# Side-chain changes in a minibinder against a DUF2493 domain-containing protein

Target, a DUF2493 domain-containing protein: MRVLVCGGRDYQDRPQLEAYMEHLWRSGKISLLIHGDASGADRLASQWAHDRGVDQVCYPANWKAHGRAAGPMRNRRMLHHGKPQAVVAFPGGRGTADMVGLAEQAGLPVWLPTQEGPQPVVRDKASREEKSLY

Starting binder: QELTPEQLKEAKRTLEVMMEDEDEDDPDYKEIMALAMAAMKKFFREKKAAKKAAGEDADSDEADVELFDEFMKDADELFEKLEEEVKARRAQ

Co-folded model of the target and the binder:
Amino acid sequence: MRVLVCGGRDYQDRPQLEAYMEHLWRSGKISLLIHGDASGADRLASQWAHDRGVDQVCYPANWKAHGRAAGPMRNRRMLHHGKPQAVVAFPGGRGTADMVGLAEQAGLPVWLPTQEGPQPVVRDKASREEKSLY
Amino acid sequence: QELTPEQLKEAKRTLEVMMEDEDEDDPDYKEIMALAMAAMKKFFREKKAAKKAAGEDADSDEADVELFDEFMKDADELFEKLEEEVKARRAQ
């Protein structure tokens, strides 16, 4: 799958991130890593992918052009251009919450590393049925 | 035409990211957020009306994505102006 990783720019828990990414990769879940090329979770995931020879694509925010709007704009580019099939969200702030919310609106599974295994979250406004993709 | 509840949640999350370095309990924060949300609602209403009048697609998810992107290109400047306006009112 095309897997998007997000999390805090100050996230530094390399053991947690590498263990979770390794689990997904060894389970055959990852064909491409998508990330925002930020510090923290993005950088750790990028380094992990590089060390494993896992293909990756990055979407840097244009802070010079868009200032404080650059992050939210980049998150939308990752969704609409990157076309992820799942999102892994490591601990983070409002930017991570924005990315998770976009993924949920798009009906993508969102995986939180503090939970056992992938936990797909699919929103359905007409019904409250939880849809498990895995 | 009003934003859906889902679009309002997306708009709020977007604007909260832009304000992530601010104290959300500050009265100025709440006022700036309310003004920014009102500006986004007005932008969508006016742009959707203009697209409809021109016979363009105003109602699809793709149209909404384009309008969000268009709003966001100048959103940092909008926040700077709102911060100045709120500060000026408080100083009176």
């Amino acid at each position: 799958m095309r897997v998007l990783v997000c999390g805090g720019r100050d996230y530094q828990d390399r053991p947690q991130l590498e263990a979770y990414m390794e689990h997904l990769w060894r389970s055959g879940k990852i064909s491409l890593l998508i990330h925002g090329d930020a510090s923290g979770a993005d950088r750790l995931a990028s380094q992990w992918a590089h060390d494993r020879g896992v293909d990756q694509v990055c979407y840097p925010a244009n802070w010079k052009a868009h200032g404080r709007a650059a992050g939210p704009m980049r998150n939308r580019r990752m969704l609409h251009h990157g076309k992820p099939q799942a999102v892994v969200a490591f601990p983070g702030g409002r930017g991570t919450a924005d990315m998770v919310g976009l993924a949920e609106q798009a009906g993508l599974p969102v995986w939180l590393p503090t939970q056992e295994g992938p936990q797909p979250v699919v929103r359905d406004k007409a019904s409250r049925e939880e849809k498990s993709l895995y | 035409q009003e934003l859906t509840p889902e679009q309002l949640k997306e708009a709020k999350r977007t604007l909260e990211v832009m304000m992530e370095d601010e104290d959300e309990d500050d009265p100025d924060y709440k006022e700036i957020m309310a003004l920014a949300m009102a500006a986004m609602k007005k932008f969508f209403r006016e742009k959707k009306a203009a697209k409809k009048a021109a016979g363009e697609d105003a109602d699809s998810d793709e149209a909404d994505v384009e309008l969000f992107d268009e709003f966001m290109k100048d959103a940092d400047e909008l926040f700077e102006k709102l911060e100045e306006e709120v500060k000026a009112r408080r100083a009176q």

All structures and binding effects described here were computed, and none were measured.

## Round 1

The binder changes were R to Y at position 13, T to W at 14 and E to Q at 16. Predicted affinity fell sharply. In the parent sequence, these first-helix residues had hydrogen bonded to target Q105, R76 and the R94 backbone, respectively. The variant could not be placed reliably, perhaps because the new rings crowded the helix face.

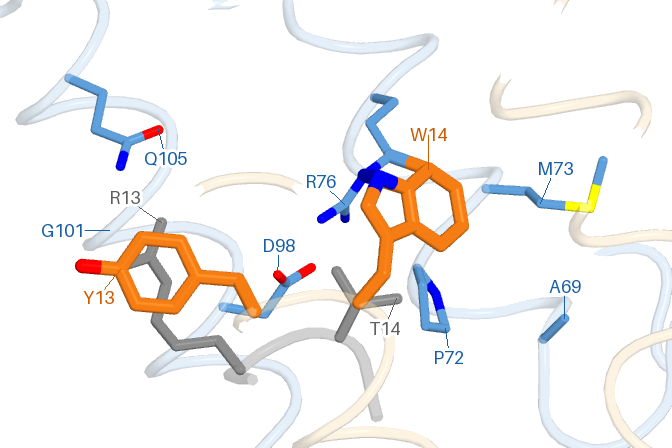
R to Y at 13 and T to W at 14 near target P72, R76, D98 and Q105, with old side chains gray, new ones orange and target residues blue. Dashes in these pictures mark polar contacts in a single prediction; the text counts only contacts that most of the models share.

## Round 2

Changing E to T at position 10, M to W at 19 and Y to W at 29 caused a large fall in predicted affinity. Binder T10 still reached target Q105 but lacked glutamate's salt bridge to R76. Neither tryptophan kept its predecessor's hydrogen bond to target R94, so weaker anchoring at both arginines was a plausible cause.

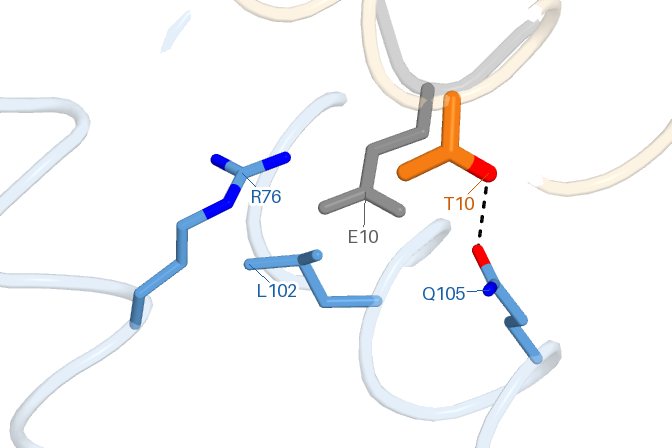
E to T at 10, with target R76, L102 and Q105.

## Round 3

T to E at position 14, M to E at 19 and A to E at 75 went in together, and predicted affinity fell steeply. No dependable binding mode emerged. Binder T14 had rested against target P72 and R76, where partly burying a carboxylate may have been costly despite the nearby positive charge.

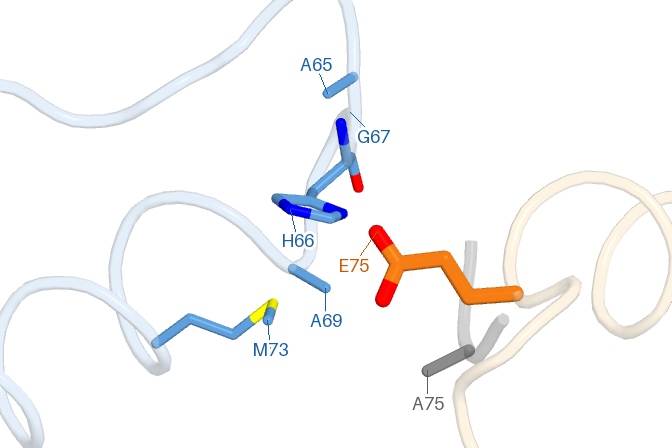
A to E at 75, overlaid on the earlier pose, near target H66, A69 and M73.

## Round 4

With E to I at position 10, V to H at 17 and E to N at 20, predicted affinity fell a long way. The new pose was uncertain. The changes removed the charges that had paired with target R76 and R9, and put a polar ring where binder V17 had nestled among target P72, R94, G95 and D98.

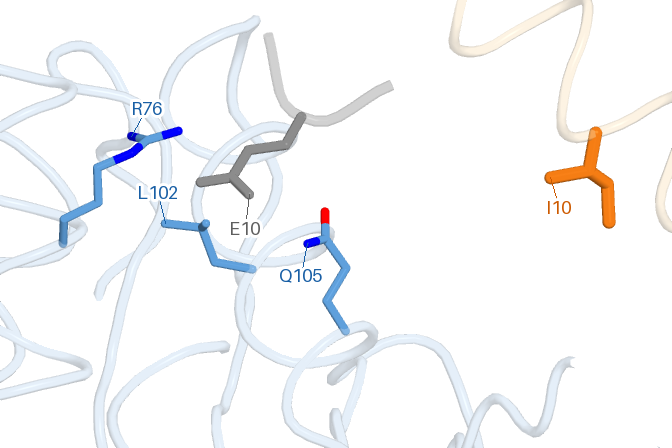
E to I at 10, overlaid on the earlier pose, with target R76, L102 and Q105.

## Round 5

This round tried V to T at position 17, E to Y at 24 and V to S at 65. Predicted affinity fell heavily, leaving no trustworthy complex. Hydroxyl groups arrived where the binder's valines had packed against target P72 and H80, which may have favored water over the interface. Tyrosine also could not replace binder E24's salt bridge to target R94.

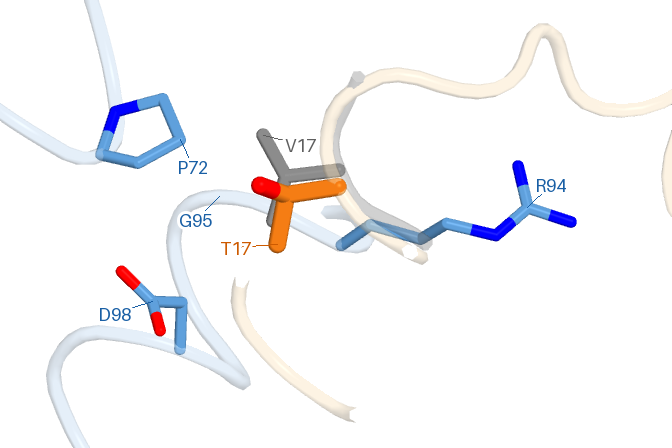
V to T at 17, among target P72, R94, G95 and D98.

## Round 6

The changes were K to E at position 9, E to M at 16 and E to Q at 83. Predicted affinity rose, and this became the parent sequence. Binder position 9 had no lasting contact either way, and M16 retained the backbone hydrogen bond to target R94. Binder Q83 swapped a salt bridge with target R68 for a hydrogen bond. That arginine gained a salt bridge from binder E80 and a backbone hydrogen bond from D76, but lost F79's packing. This rearrangement may have helped, though no single change could be credited.

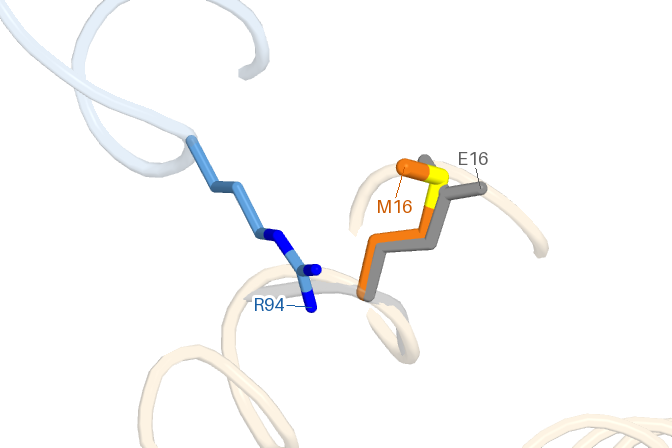
E to M at 16, beside target R94.

## Round 7

After M to I at position 16, F to W at 68 and Q to Y at 83, predicted affinity fell. Binder W68 lay against target R76 as phenylalanine had. Binder I16 touched target R94, but the backbone hydrogen bonds to it from positions 16 and 19 disappeared, and Y83 let go of target R68. The added packing apparently did not make up for those bonds.

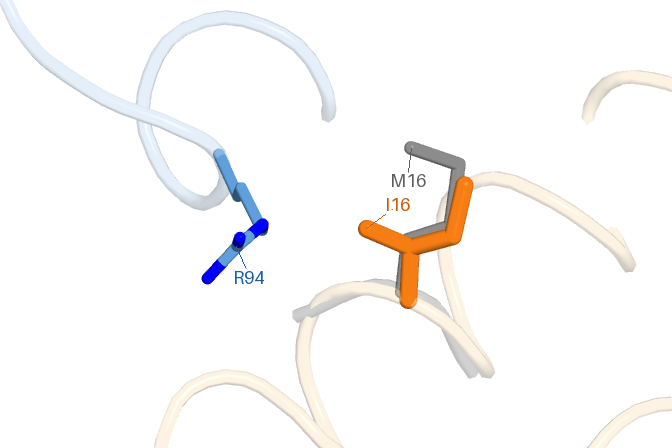
M to I at 16, beside target R94.

## Round 8

E to N at position 10, E to W at 22 and F to D at 79 produced a steep fall in predicted affinity. The complex was poorly defined. Binder E22 and F79 had only grazed the target, whereas E10 had engaged target R76, L102 and Q105, making the shorter, neutral asparagine a reasonable suspect.

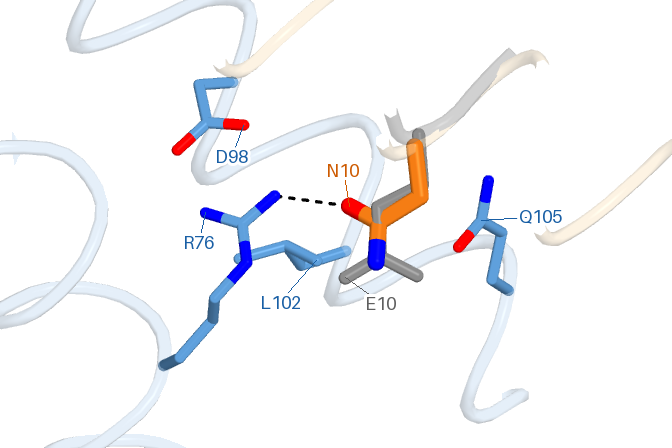
E to N at 10, with target R76, D98, L102 and Q105.

## Round 9

The binder received M to I at position 18, D to Q at 76 and Q to N at 83. Predicted affinity fell greatly, and no clear pose remained. All these positions had contacted target R68. Binder D76 had bonded to both its side chain and its backbone, a dual role that neutral glutamine might not reproduce.

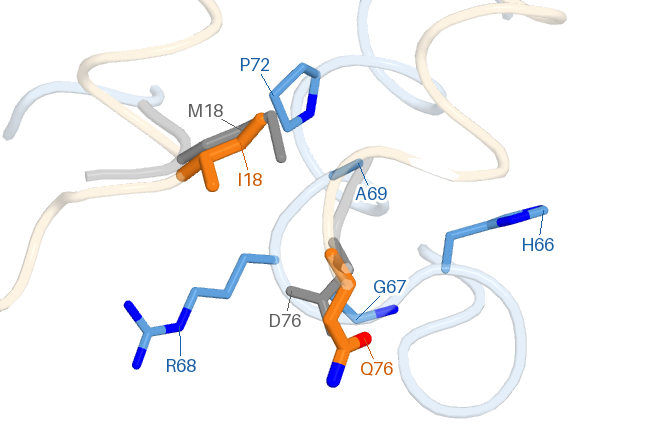
D to Q at 76 and M to I at 18, around target G67, R68 and A69.

## Round 10

Combining M to I at position 16, E to K at 24 and A to Q at 75 made predicted affinity fall sharply. The binding geometry was unresolved. Binder E24 had formed a salt bridge with target R94, which lysine would be expected to repel. Isoleucine at 16 had also accompanied the fall in round 7.

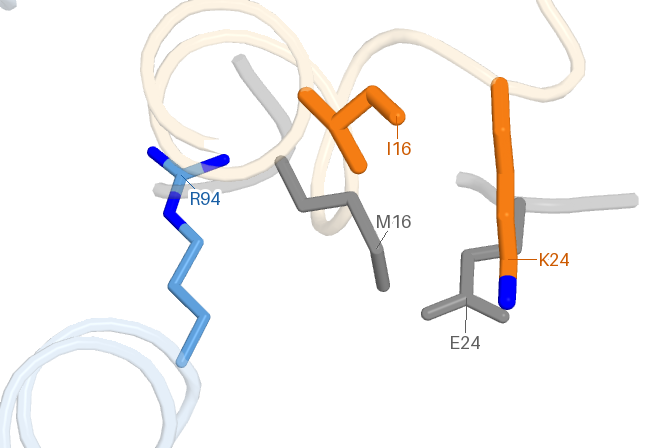
E to K at 24 and M to I at 16, near target R94.

## Round 11

For E to V at position 6, E to P at 20 and K to R at 73, the result was a large fall in predicted affinity. Binder R73 packed against target H66, and P20 made a backbone hydrogen bond to target R94. However, the salt bridges from binder E6 and E20 to target K125 and R9 vanished, as did hydrogen bonds from binder E10 and R13 to target Q105. Those losses probably outweighed the gains.

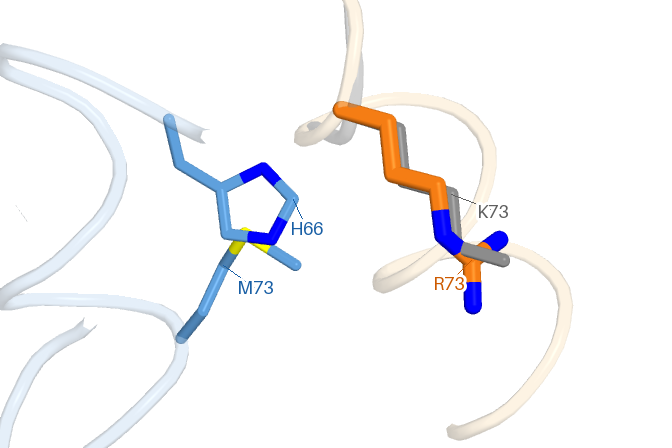
K to R at 73, with target H66 and M73.

## Round 12

R to A at position 13, M to E at 16 and F to Y at 68 sent predicted affinity falling steeply, without a credible pose. Position 16 merely reverted to its starting residue. Alanine, though, removed the long side chain that had stretched across target D98 and G101 to Q105, a likely source of trouble.

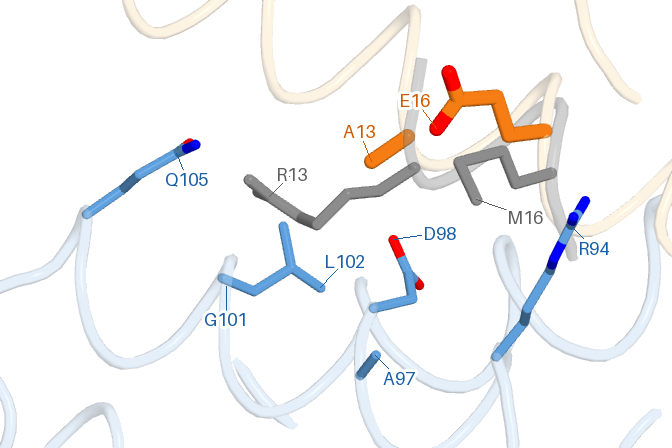
R to A at 13 and M to E at 16, near target R94, D98, G101 and Q105.

## Round 13

The changes here were E to V at position 6, E to P at 22 and M to H at 72. Predicted affinity fell substantially, and the binder's placement was doubtful. Binder M72, on the third helix, had covered target A69, P72 and M73, a nonpolar patch probably ill suited to histidine. Proline may also have distorted the binder's loop.

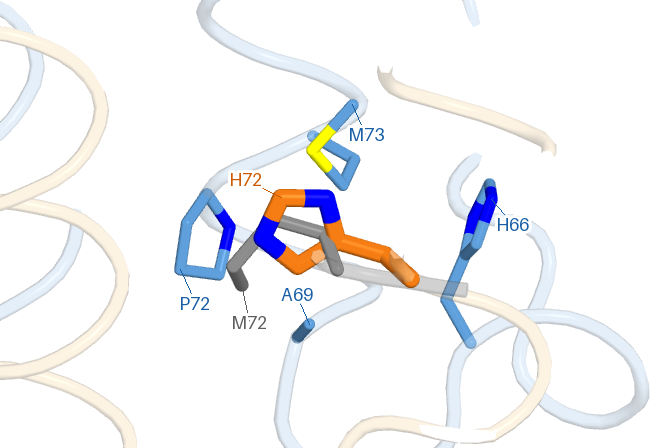
M to H at 72, against target A69, P72 and M73.

## Round 14

With E to L at position 6, T to I at 14 and F to Y at 68, predicted affinity rose, giving a new parent sequence. Binder I14 gave up threonine's hydrogen bond to target R76 and packed against both R76 and P72. Binder R13 gained a salt bridge to target D98, despite nearing the positive R76, and binder M18 gained a backbone hydrogen bond to target R68.

Binder L6 lost glutamate's salt bridge to target K125, and Y68 lost steady contact altogether. A better nonpolar fit at 14 was therefore an appealing explanation, but it was never tested alone.

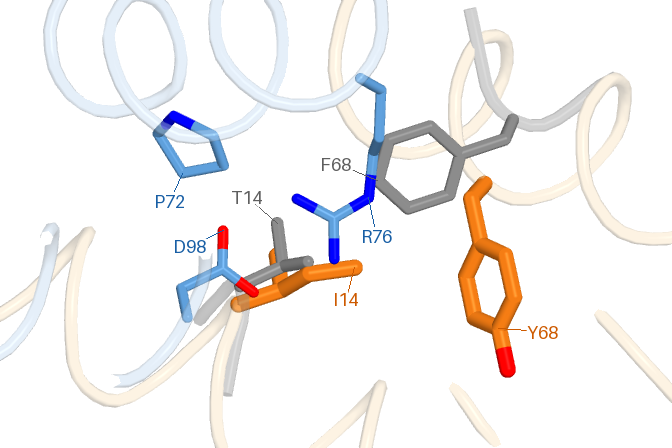
T to I at 14 and F to Y at 68, with target P72, R76 and D98.

## Round 15

L to H at position 6, R to K at 13 and E to D at 24 brought a large fall in predicted affinity. No convincing complex formed. The changes at 13 and 24 preserved charge but shortened reach, possibly compromising the salt bridges to target D98 and R94.

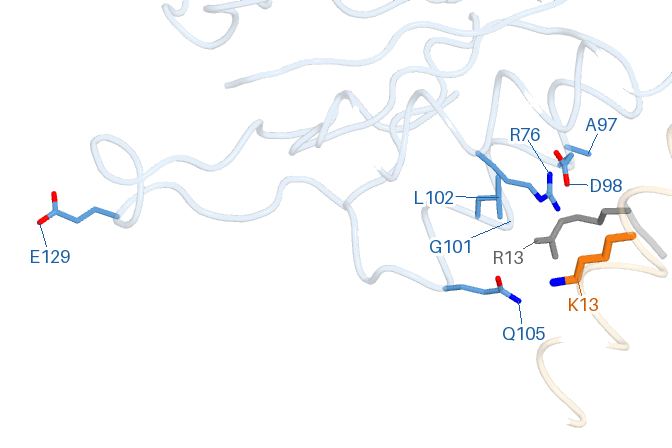
R to K at 13, near target R76, D98, G101 and Q105.

## Round 16

After M to V at position 18, E to Y at 20 and F to Y at 79, predicted affinity fell drastically. The pose was unreliable. Valine may have been too short to copy binder M18's packing against target R68 and A69, and Y20 lacked the charge that had paired with target R9.

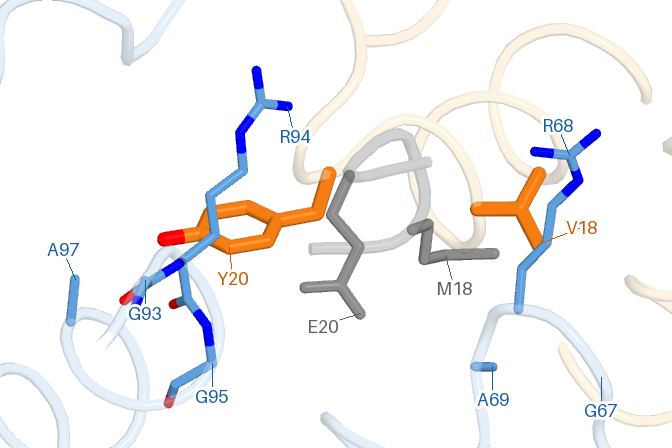
E to Y at 20 and M to V at 18, overlaid on the earlier pose, near target R68, A69 and R94.

## Round 17

Changing E to L at position 9, M to Y at 18 and E to D at 22 led to a steep fall in predicted affinity, with no settled arrangement. Tyrosine may have fitted target R68 and A69 less well than flexible methionine. Shortening binder E22 could also have broken the salt bridge it had formed with target R68.

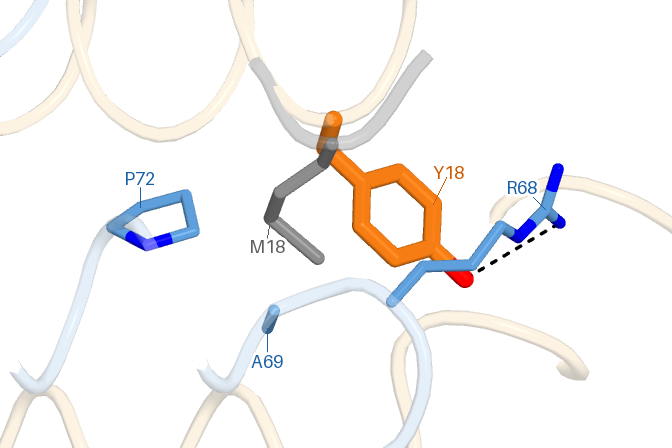
M to Y at 18, with target R68, A69 and P72.

## The resulting design

The best design came from round 14 and included the round 6 changes. Its predicted affinity was far above the starting binder's, and its interface was modelled with confidence.

Final binder: QELTPLQLEEAKRILMVMMEDEDEDDPDYKEIMALAMAAMKKFFREKKAAKKAAGEDADSDEADVELYDEFMKDADELFEKLQEEVKARRAQ

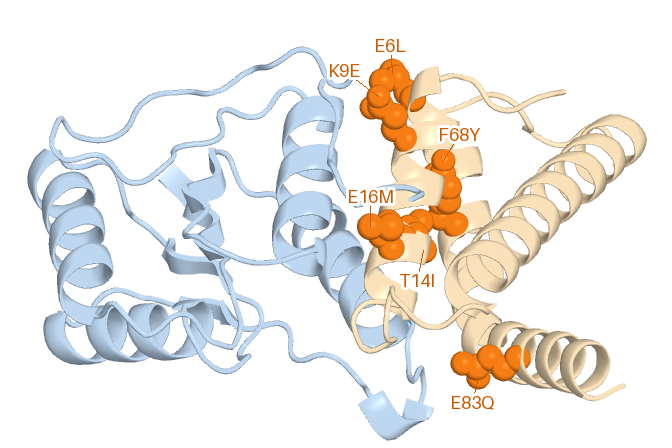
The final complex, with the target pale blue, the binder pale orange and side chains differing from the start as orange spheres.

## What this target wants

The predictions favored a nonpolar center, with binder I14, V17, M18 and M72 covering the surface around target A69 and P72. Around it, they favored acidic residues facing the target's arginines: binder E10 to R76, E20 to R9, E24 to R94, and E22 and D76 to R68. Binder R13 supplied the opposite charge for target D98 while reaching Q105. Binder M16 and Y29 hydrogen bonded to target R94, and Q83 to target R68.

Designs fared poorly in the predictions when they put charged or very bulky residues at 14, put polar ones at 17 or 72, replaced R13 or M18, or removed the acids at 10, 20, 24 or 76. The salt bridges from positions 6 and 83 appeared dispensable. Because every round combined changes, these preferences remain inferences.